The target was a carboxymuconolactone decarboxylase-like domain-containing protein.

Target sequence: MTTTARLNWFKLVPKSFEAILAVNTSIASSTLGNVLLDYVYARVSQINGCAYCLDMHVRDLRKQGEEWQRINSLPTWRETSFFSERERAALAWAESLTRLADRHDEREAEFAALKANFSDLEIAELSVAIAQINTWNRLNVGMRVPVAAKPLA

Starting minibinder sequence: ETEVETAFRVIRILKKIFEKIVKGKGITDEQVNPLEAGFILFRVFRSVKQQAQAKGLDLSKPEDLAYFKEYIPAAIRAEIQEVVEAKANN

Structure prediction before any mutation:
């Protein structure tokens, strides 16, 4: 198991790091809510294989009181009744935009579900949040940012 | 002042408090690096915002932000301790 980062990218490009983090601050000012955002962040991190980001967001979900059954079922959310229509719309959009290169259609079904559950402002904020977690995933996977061994309670 | 402008002002306040705490405790960049520090500040900020919303407090008002004057340093210290402990286990 690799435990050594390639580059401490955040030290080498501190201005870029500050700008990237500032986007997260803006998203947190939205009406989306921290629980929804953490599920989106966790799901995207599962798809992209970012252990650092996944550990963080699952830990954050637990601190917010989220049940293990819901968190554990996240990769298979379509097969459960555990997520609301609003949550399902966000997750579908997150998966669609994360697997961007795999589909070149207009994504009308996913967008229609968003319009049924979110305002235009919220859809824009969610889309930025999805792009943003993909940015963190790419940087942290690419530079092998390590995950400390700590049990999740 | 917009909600986003308030958010950035609060983050700057949290950063100053964080810097004072790490200086006072002798916490090095190796113990809590800038990536970890950034996410500590972000998590504390969104916790404060969530609590403020639940209590009907407006973070743009100094008296409402002052409600968190004891919570903020305590939350930052707890986050720092969690990072330090996680690294000690590795």
């Amino acid at each position: 198991m690799t435990t050594t980062a390639r580059l401490n990218w955040f030290k080498l490009v501190p201005k870029s790091f500050e700008a990237i983090l500032a986007v997260n601050t803006s998203i947190a000012s939205s009406t989306l809510g921290n629980v929804l955002l953490d599920y989106v962040y966790a799901r995207v991190s599962q798809i992209n294989g970012c252990a650092y980001c996944l550990d963080m967001h699952v830990r954050d979900l637990r601190k917010q009181g989220e049940e293990w059954q819901r968190i554990n079922s996240l990769p298979t959310w379509r097969e459960t009744s555990f997520f609301s229509e609003r949550e399902r719309a966000a997750l579908a959009w997150a998966e669609s935009l994360t697997r961007l290169a795999d589909r070149h259609d207009e994504r009308e079904a996913e967008f229609a579900a968003l319009k049924a559950n979110f305002s235009d402002l919220e859809i824009a904020e969610l889309s930025v949040a999805i792009a943003q977690i993909n940015t963190w995933n790419r940087l942290n996977v690419g530079m092998r940012v390590p995950v400390a061994a700590k049990p999740l309670a | 002042e917009t909600e986003v402008e308030t958010a950035f002002r609060v983050i700057r306040i949290l950063k100053k408090i964080f810097e004072k705490i790490v200086k006072g405790k002798g916490i090095t960049d190796e113990q809590v690096n800038p990536l970890e520090a950034g996410f500590i500040l972000f998590r504390v900020f969104r916790s404060v915002k969530q609590q403020a919303q639940a209590k009907g407090l407006d973070l743009s008002k100094p008296e409402d932000l002052a409600y968190f004057k004891e919570y903020i340093p305590a939350a930052i210290r707890a986050e720092i301790q969690e990072v330090v402990e996680a690294k000690a286990n590795n």

All structures and effects on binding described here were computed rather than measured.

## Mutant 1: Ile11 to Met

With Ile11 to Met, the binder was predicted to grip the target better. Both side chains, projecting from helix 1, only grazed target Thr25, so the contacts did not explain the gain, although flexible, unbranched methionine may have fitted more easily. This mutant became the running best.

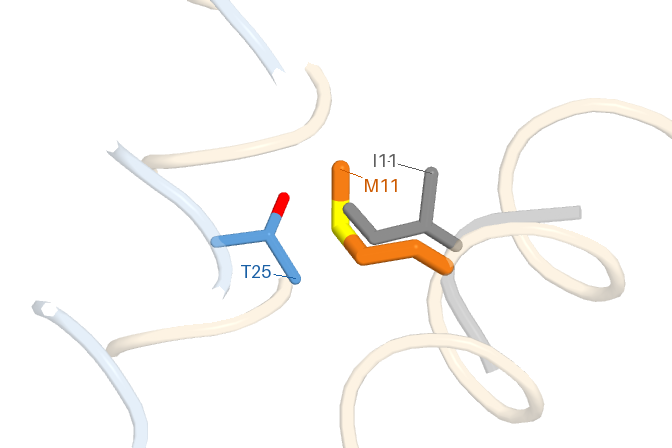
Ile11 to Met beside target Thr25, with the old side chain gray, the new one orange and the target residue blue. These views use one predicted model apiece and draw its polar contacts as dashes; the description keeps to bonds found in a majority of the models.

## Mutant 2: Asn33 to Phe and Arg43 to Phe

Together, Asn33 to Phe and Arg43 to Phe were strongly unfavorable for predicted binding. Loop position 33 lay against target Phe10 before and after. In helix 2, Arg43 had rested on target Asp60, near the like charge of Lys63; phenylalanine touched target Met56, His57 and Asp60. Binder Glu30 gained a salt bridge to target Lys11, while binder Leu35 lost target Phe17. Covering an acidic residue with a nonpolar ring was plausibly costly, but neither replacement was tested alone. Both were dropped.

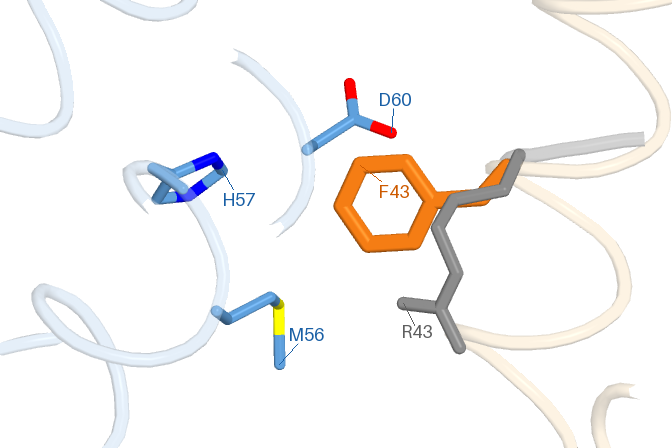
Arg43 to Phe, with target Met56, His57 and Asp60.

## Mutant 3: Glu3 to Ile

Given Glu3 to Ile, binding was expected to be essentially unaltered. Glutamate in helix 1 had brushed target Ser29, whereas isoleucine settled against it, and binder Phe39 reached target Leu21. The added contact brought no evident benefit, and Glu3 stayed.

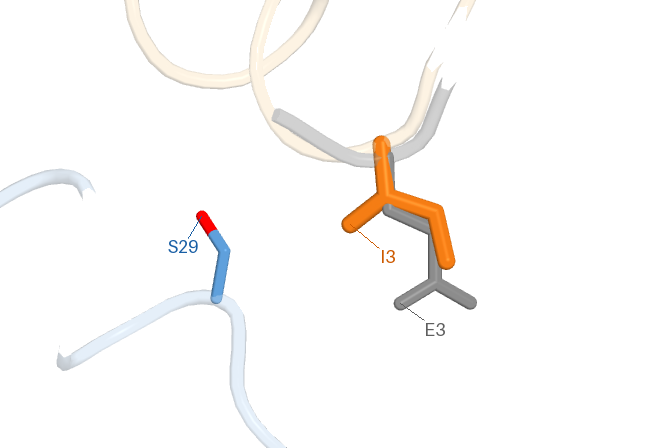
Glu3 to Ile beside target Ser29.

## Mutant 4: Glu30 to Arg

Grafting Glu30 to Arg onto the running best left its modelled grip about the same. Neither side chain made lasting contact with the target from this loop, which probably explained why reversing the charge mattered so little. The replacement was not kept.

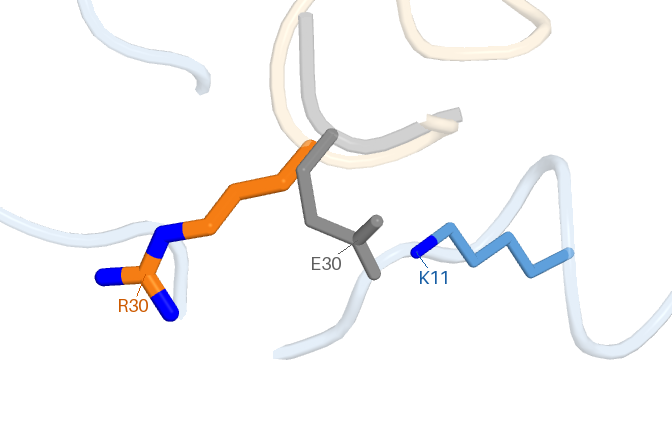
Glu30 to Arg, with target Lys11.

## Mutant 5: Glu82 to Asp

With Glu82 to Asp, the binder was predicted to hold the target about equally well. Glutamate in helix 3 had formed salt bridges with target Lys63 and Lys150, and the shorter aspartate reached only Lys150. That pairing apparently sufficed, but the running best retained Glu82.

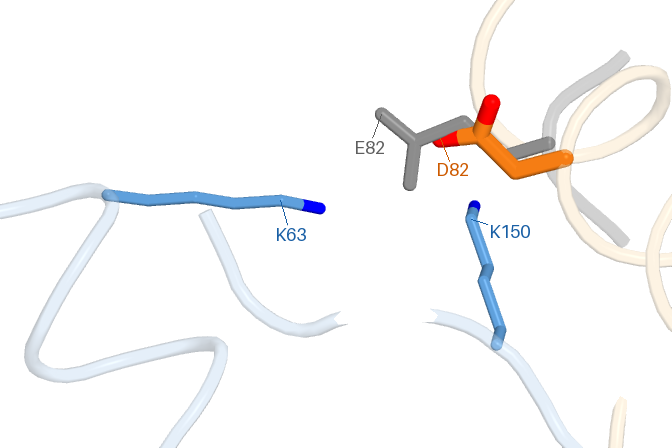
Glu82 to Asp, with target Lys63 and Lys150.

## Mutant 6: Glu3 to Pro and Phe42 to Ala

The combination of Glu3 to Pro and Phe42 to Ala was favorable for computed binding. Position 3 still only skimmed target Ser29. In helix 2, Phe42 had leaned on target Asn24, whereas alanine had no stable partner. Meanwhile, target Asn34 gained a backbone hydrogen bond with binder Arg46 and a hydrogen bond with binder Gln50. Removing the bulky ring may have let the helix seat better, although the effect of proline could not be separated. Both replacements entered the running best.

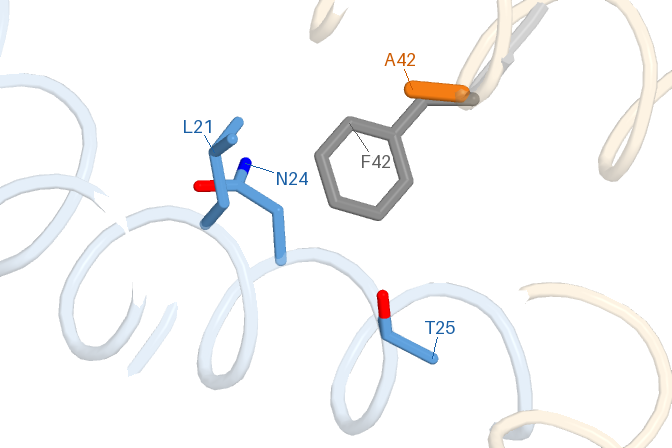
Phe42 to Ala, with target Leu21, Asn24 and Thr25.

## Mutant 7: Arg43 to Pro and Ala86 to Leu

Given Arg43 to Pro and Ala86 to Leu, expected binding was greatly diminished. In the running best, Arg43 formed a salt bridge with target Asp60; proline made no persistent contact. In helix 3, Leu86 kept alanine's contact with target Lys150 and added Ala148. Among other rearrangements, binder Leu35 lost target Trp136 and binder Gln50 lost its bond to target Asn34. Proline removes the charge and lacks the backbone NH that a helix needs, making it the likelier cause, though an unproven one. Neither replacement was kept.

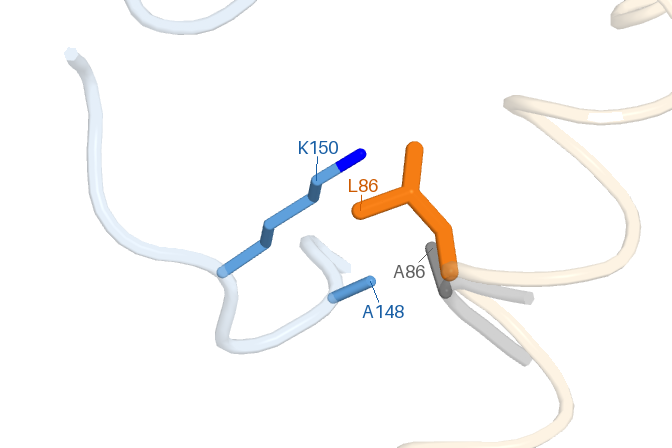
Ala86 to Leu, with target Ala148 and Lys150.

## Mutant 8: Gln50 to Ala

Introducing Gln50 to Ala left the predicted grip essentially unchanged. The hydrogen bond from this helix 2 position to target Asn34 gave way to a faint touch, while binder Phe8 gained target Ser26. Surface hydrogen bonds compete with water, so this one may have been worth little. Gln50 remained.

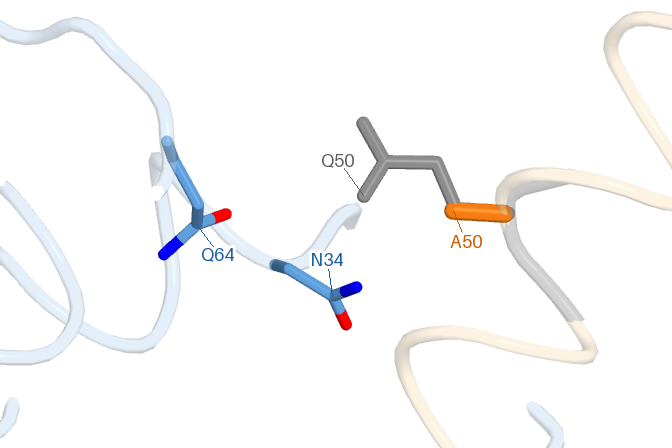
Gln50 to Ala, with target Asn34 and Gln64.

## Mutant 9: Met11 to Tyr

With Met11 to Tyr, the binder was predicted to grip the target worse. Methionine by now sat against target Thr25, whereas tyrosine only grazed Thr25 and Leu21, although binder Phe39 gained target Tyr52. The rigid ring, like the branched isoleucine earlier, perhaps adapted less well than a flexible chain. Met11 was retained.

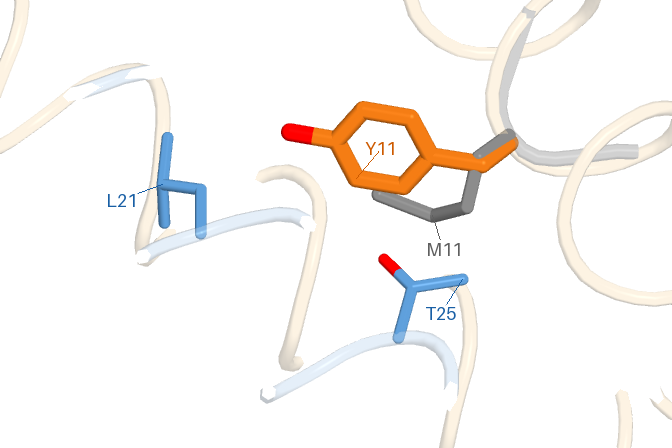
Met11 to Tyr, with target Leu21 and Thr25.

## Mutant 10: Asp29 to Leu

Asp29 to Leu was highly unfavorable for modelled binding. The loop aspartate had formed a salt bridge with target Lys11; leucine lay against target Phe10 instead, and the binder shifted. Binder Met11 and Lys15 gained contacts around target Leu21, but binder Phe8, Asn33 and Pro34 lost target Thr25, Phe10 and Lys11, respectively. The charge pair therefore seemed to anchor the binder's position, and Asp29 stayed.

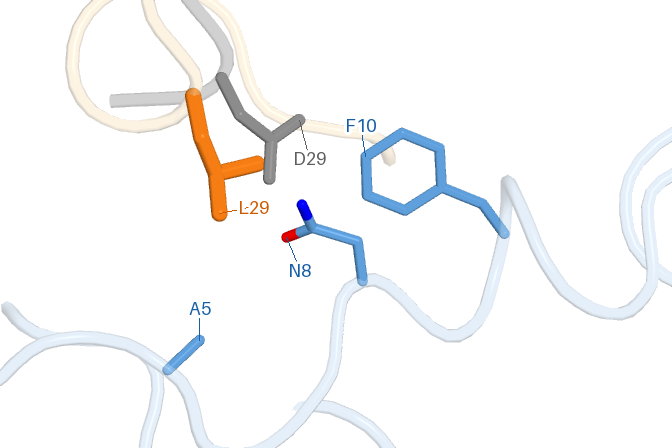
Asp29 to Leu, with the old binder laid onto the new pose and target Ala5, Asn8 and Phe10 drawn.

## Mutant 11: Phe45 to Tyr

Given Phe45 to Tyr, expected binding was much as before. Either ring in helix 2 rested on target Ala28, and binder Lys49 gained a hydrogen bond to that residue's backbone. The added hydroxyl appeared to be merely tolerated and was not adopted.

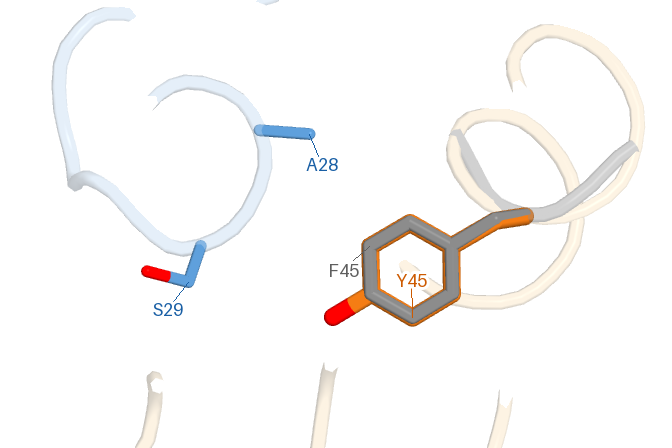
Phe45 to Tyr, with target Ala28 and Ser29.

## Mutant 12: Pro3 to Gln

Grafting Pro3 to Gln onto the running best scarcely changed its computed grip. Both residues made only glancing contact with target Ser29. Together with mutant 3, this suggested a permissive position and pointed indirectly to position 42 as the source of the gain in mutant 6. Pro3 was kept.

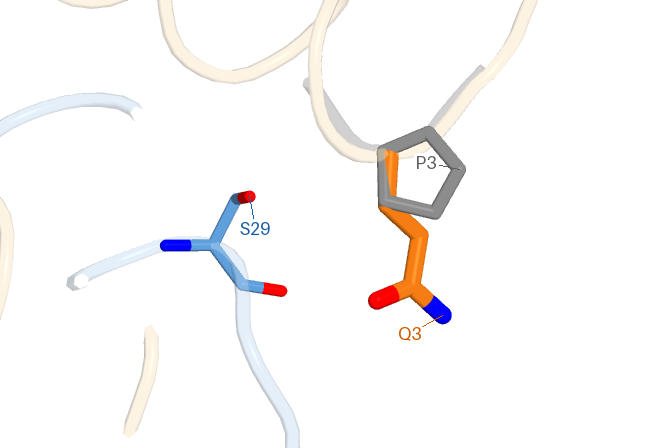
Pro3 to Gln beside target Ser29.

## Mutant 13: Asn90 to Gln

With Asn90 to Gln, the binder was predicted to grip about the same. The terminal asparagine had touched target Ala148 and Ala149, hydrogen bonding to the latter's backbone; glutamine kept only Ala148. The salt bridge between binder Arg43 and target Asp60 also disappeared, suggesting that neither bond was essential by itself. Asn90 stayed.

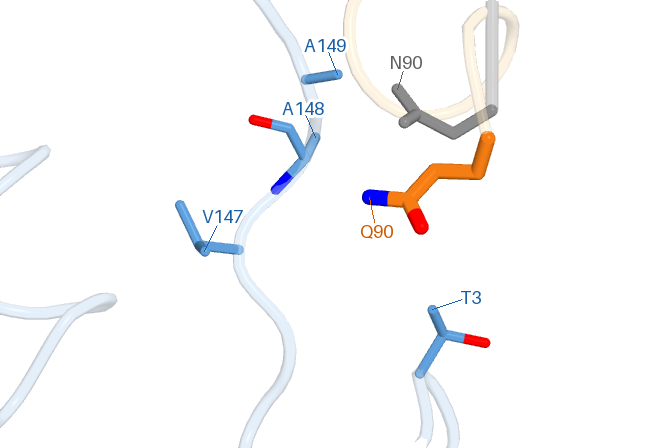
Asn90 to Gln, with target Thr3, Val147, Ala148 and Ala149.

## Mutant 14: Ala42 to Leu

Ala42 to Leu was favorable for predicted binding. Leucine reached target Asn24, which alanine had not. Binder Phe8 gained target Ser26 and binder Arg46 gained target Ala28, although binder Leu35 lost target Phe17. Leucine suits helices and plausibly filled the space without the bulk of phenylalanine. This mutant became the running best.

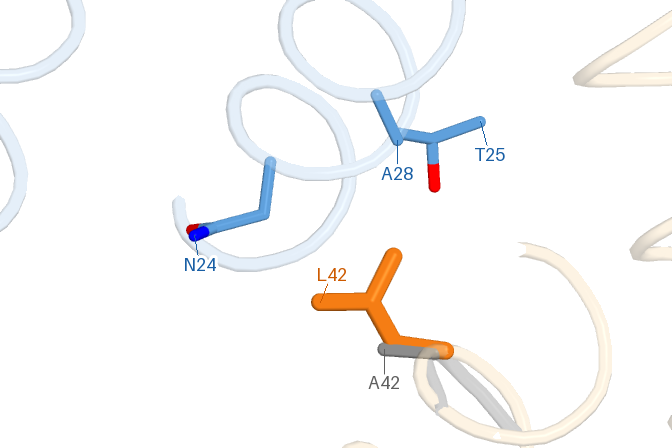
Ala42 to Leu, with target Asn24, Thr25 and Ala28.

## Mutant 15: Phe39 to Trp and Lys49 to Thr

Given Phe39 to Trp and Lys49 to Thr, both in helix 2, binding was expected to be diminished. Tryptophan kept phenylalanine's contacts with target Met56 and Trp136 and added His57. Lysine had stretched across target Ala28 and Ser29 and hydrogen bonded to the Ser30 backbone, all of which threonine lost. Elsewhere, binder Lys15 paired with target Glu18, and binder Phe8 lost target Ser26. Either lost reach at position 49 or crowding at position 39 could have been responsible. Both replacements were discarded.

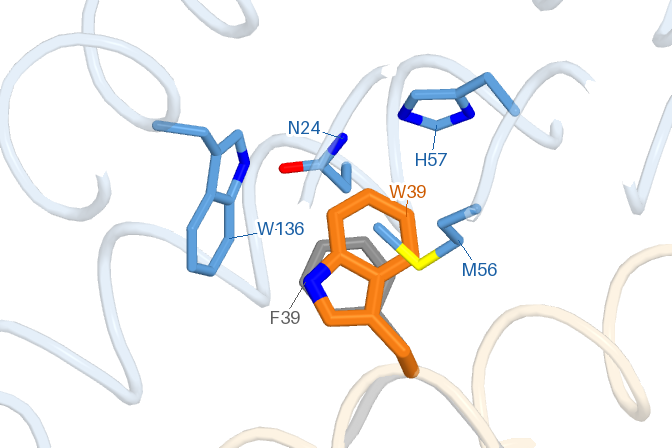
Phe39 to Trp, with target Asn24, Met56, His57 and Trp136.

## Mutant 16: Ala86 to Asn

Introducing Ala86 to Asn left the modelled grip about unchanged. Both side chains lay against target Lys150, and the amide found no new partner, so it apparently added little. Ala86 was retained.

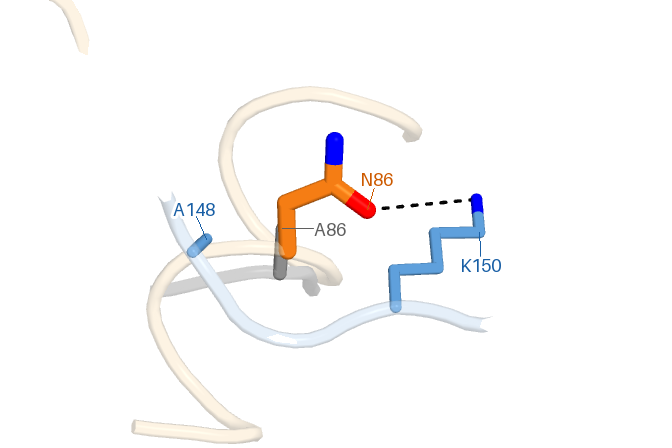
Ala86 to Asn, with target Ala148 and Lys150.

## What the predictions favored

The best design overall was mutant 14, which carried Glu3 to Pro, Ile11 to Met and Phe42 to Leu and was predicted to bind far better than the start.

Final sequence: ETPVETAFRVMRILKKIFEKIVKGKGITDEQVNPLEAGFILLRVFRSVKQQAQAKGLDLSKPEDLAYFKEYIPAAIRAEIQEVVEAKANN

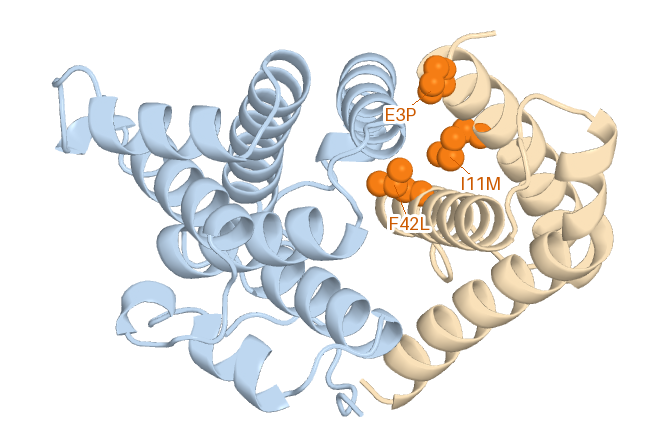
The final complex, with the target pale blue, the binder pale orange and the side chains that differ from the start as orange spheres.

Helix 2 carried much of this confidently modelled interface. Binder Pro34, Leu35 and Phe39 covered a hydrophobic target surface comprising Phe10, Tyr52, Met56, Trp136 and Val145. Further along, the long, basic Arg43, Arg46 and Lys49 of the binder met target Asp60, Asp38 and the Ser30 backbone, respectively. From the other helices, binder Phe8 lay over target Ala22, Thr25 and Ser26, and binder Glu82 paired with target Lys63 and Lys150. Several of these roles rested on modelled contacts alone.

Single replacements gave the clearest guidance: the predictions favored flexible methionine at binder position 11, medium-sized, nonpolar leucine at 42, and acidic aspartate at 29 facing target Lys11. Binder positions 3, 30, 45, 50, 82, 86 and 90 tolerated the single replacements tried. The predictions argued against tyrosine at 11 and a hydrophobic side chain at 29. Less certainly, because the evidence came from paired replacements, they also disfavored phenylalanine or proline at 43, and enlarging residue 39 while shortening residue 49.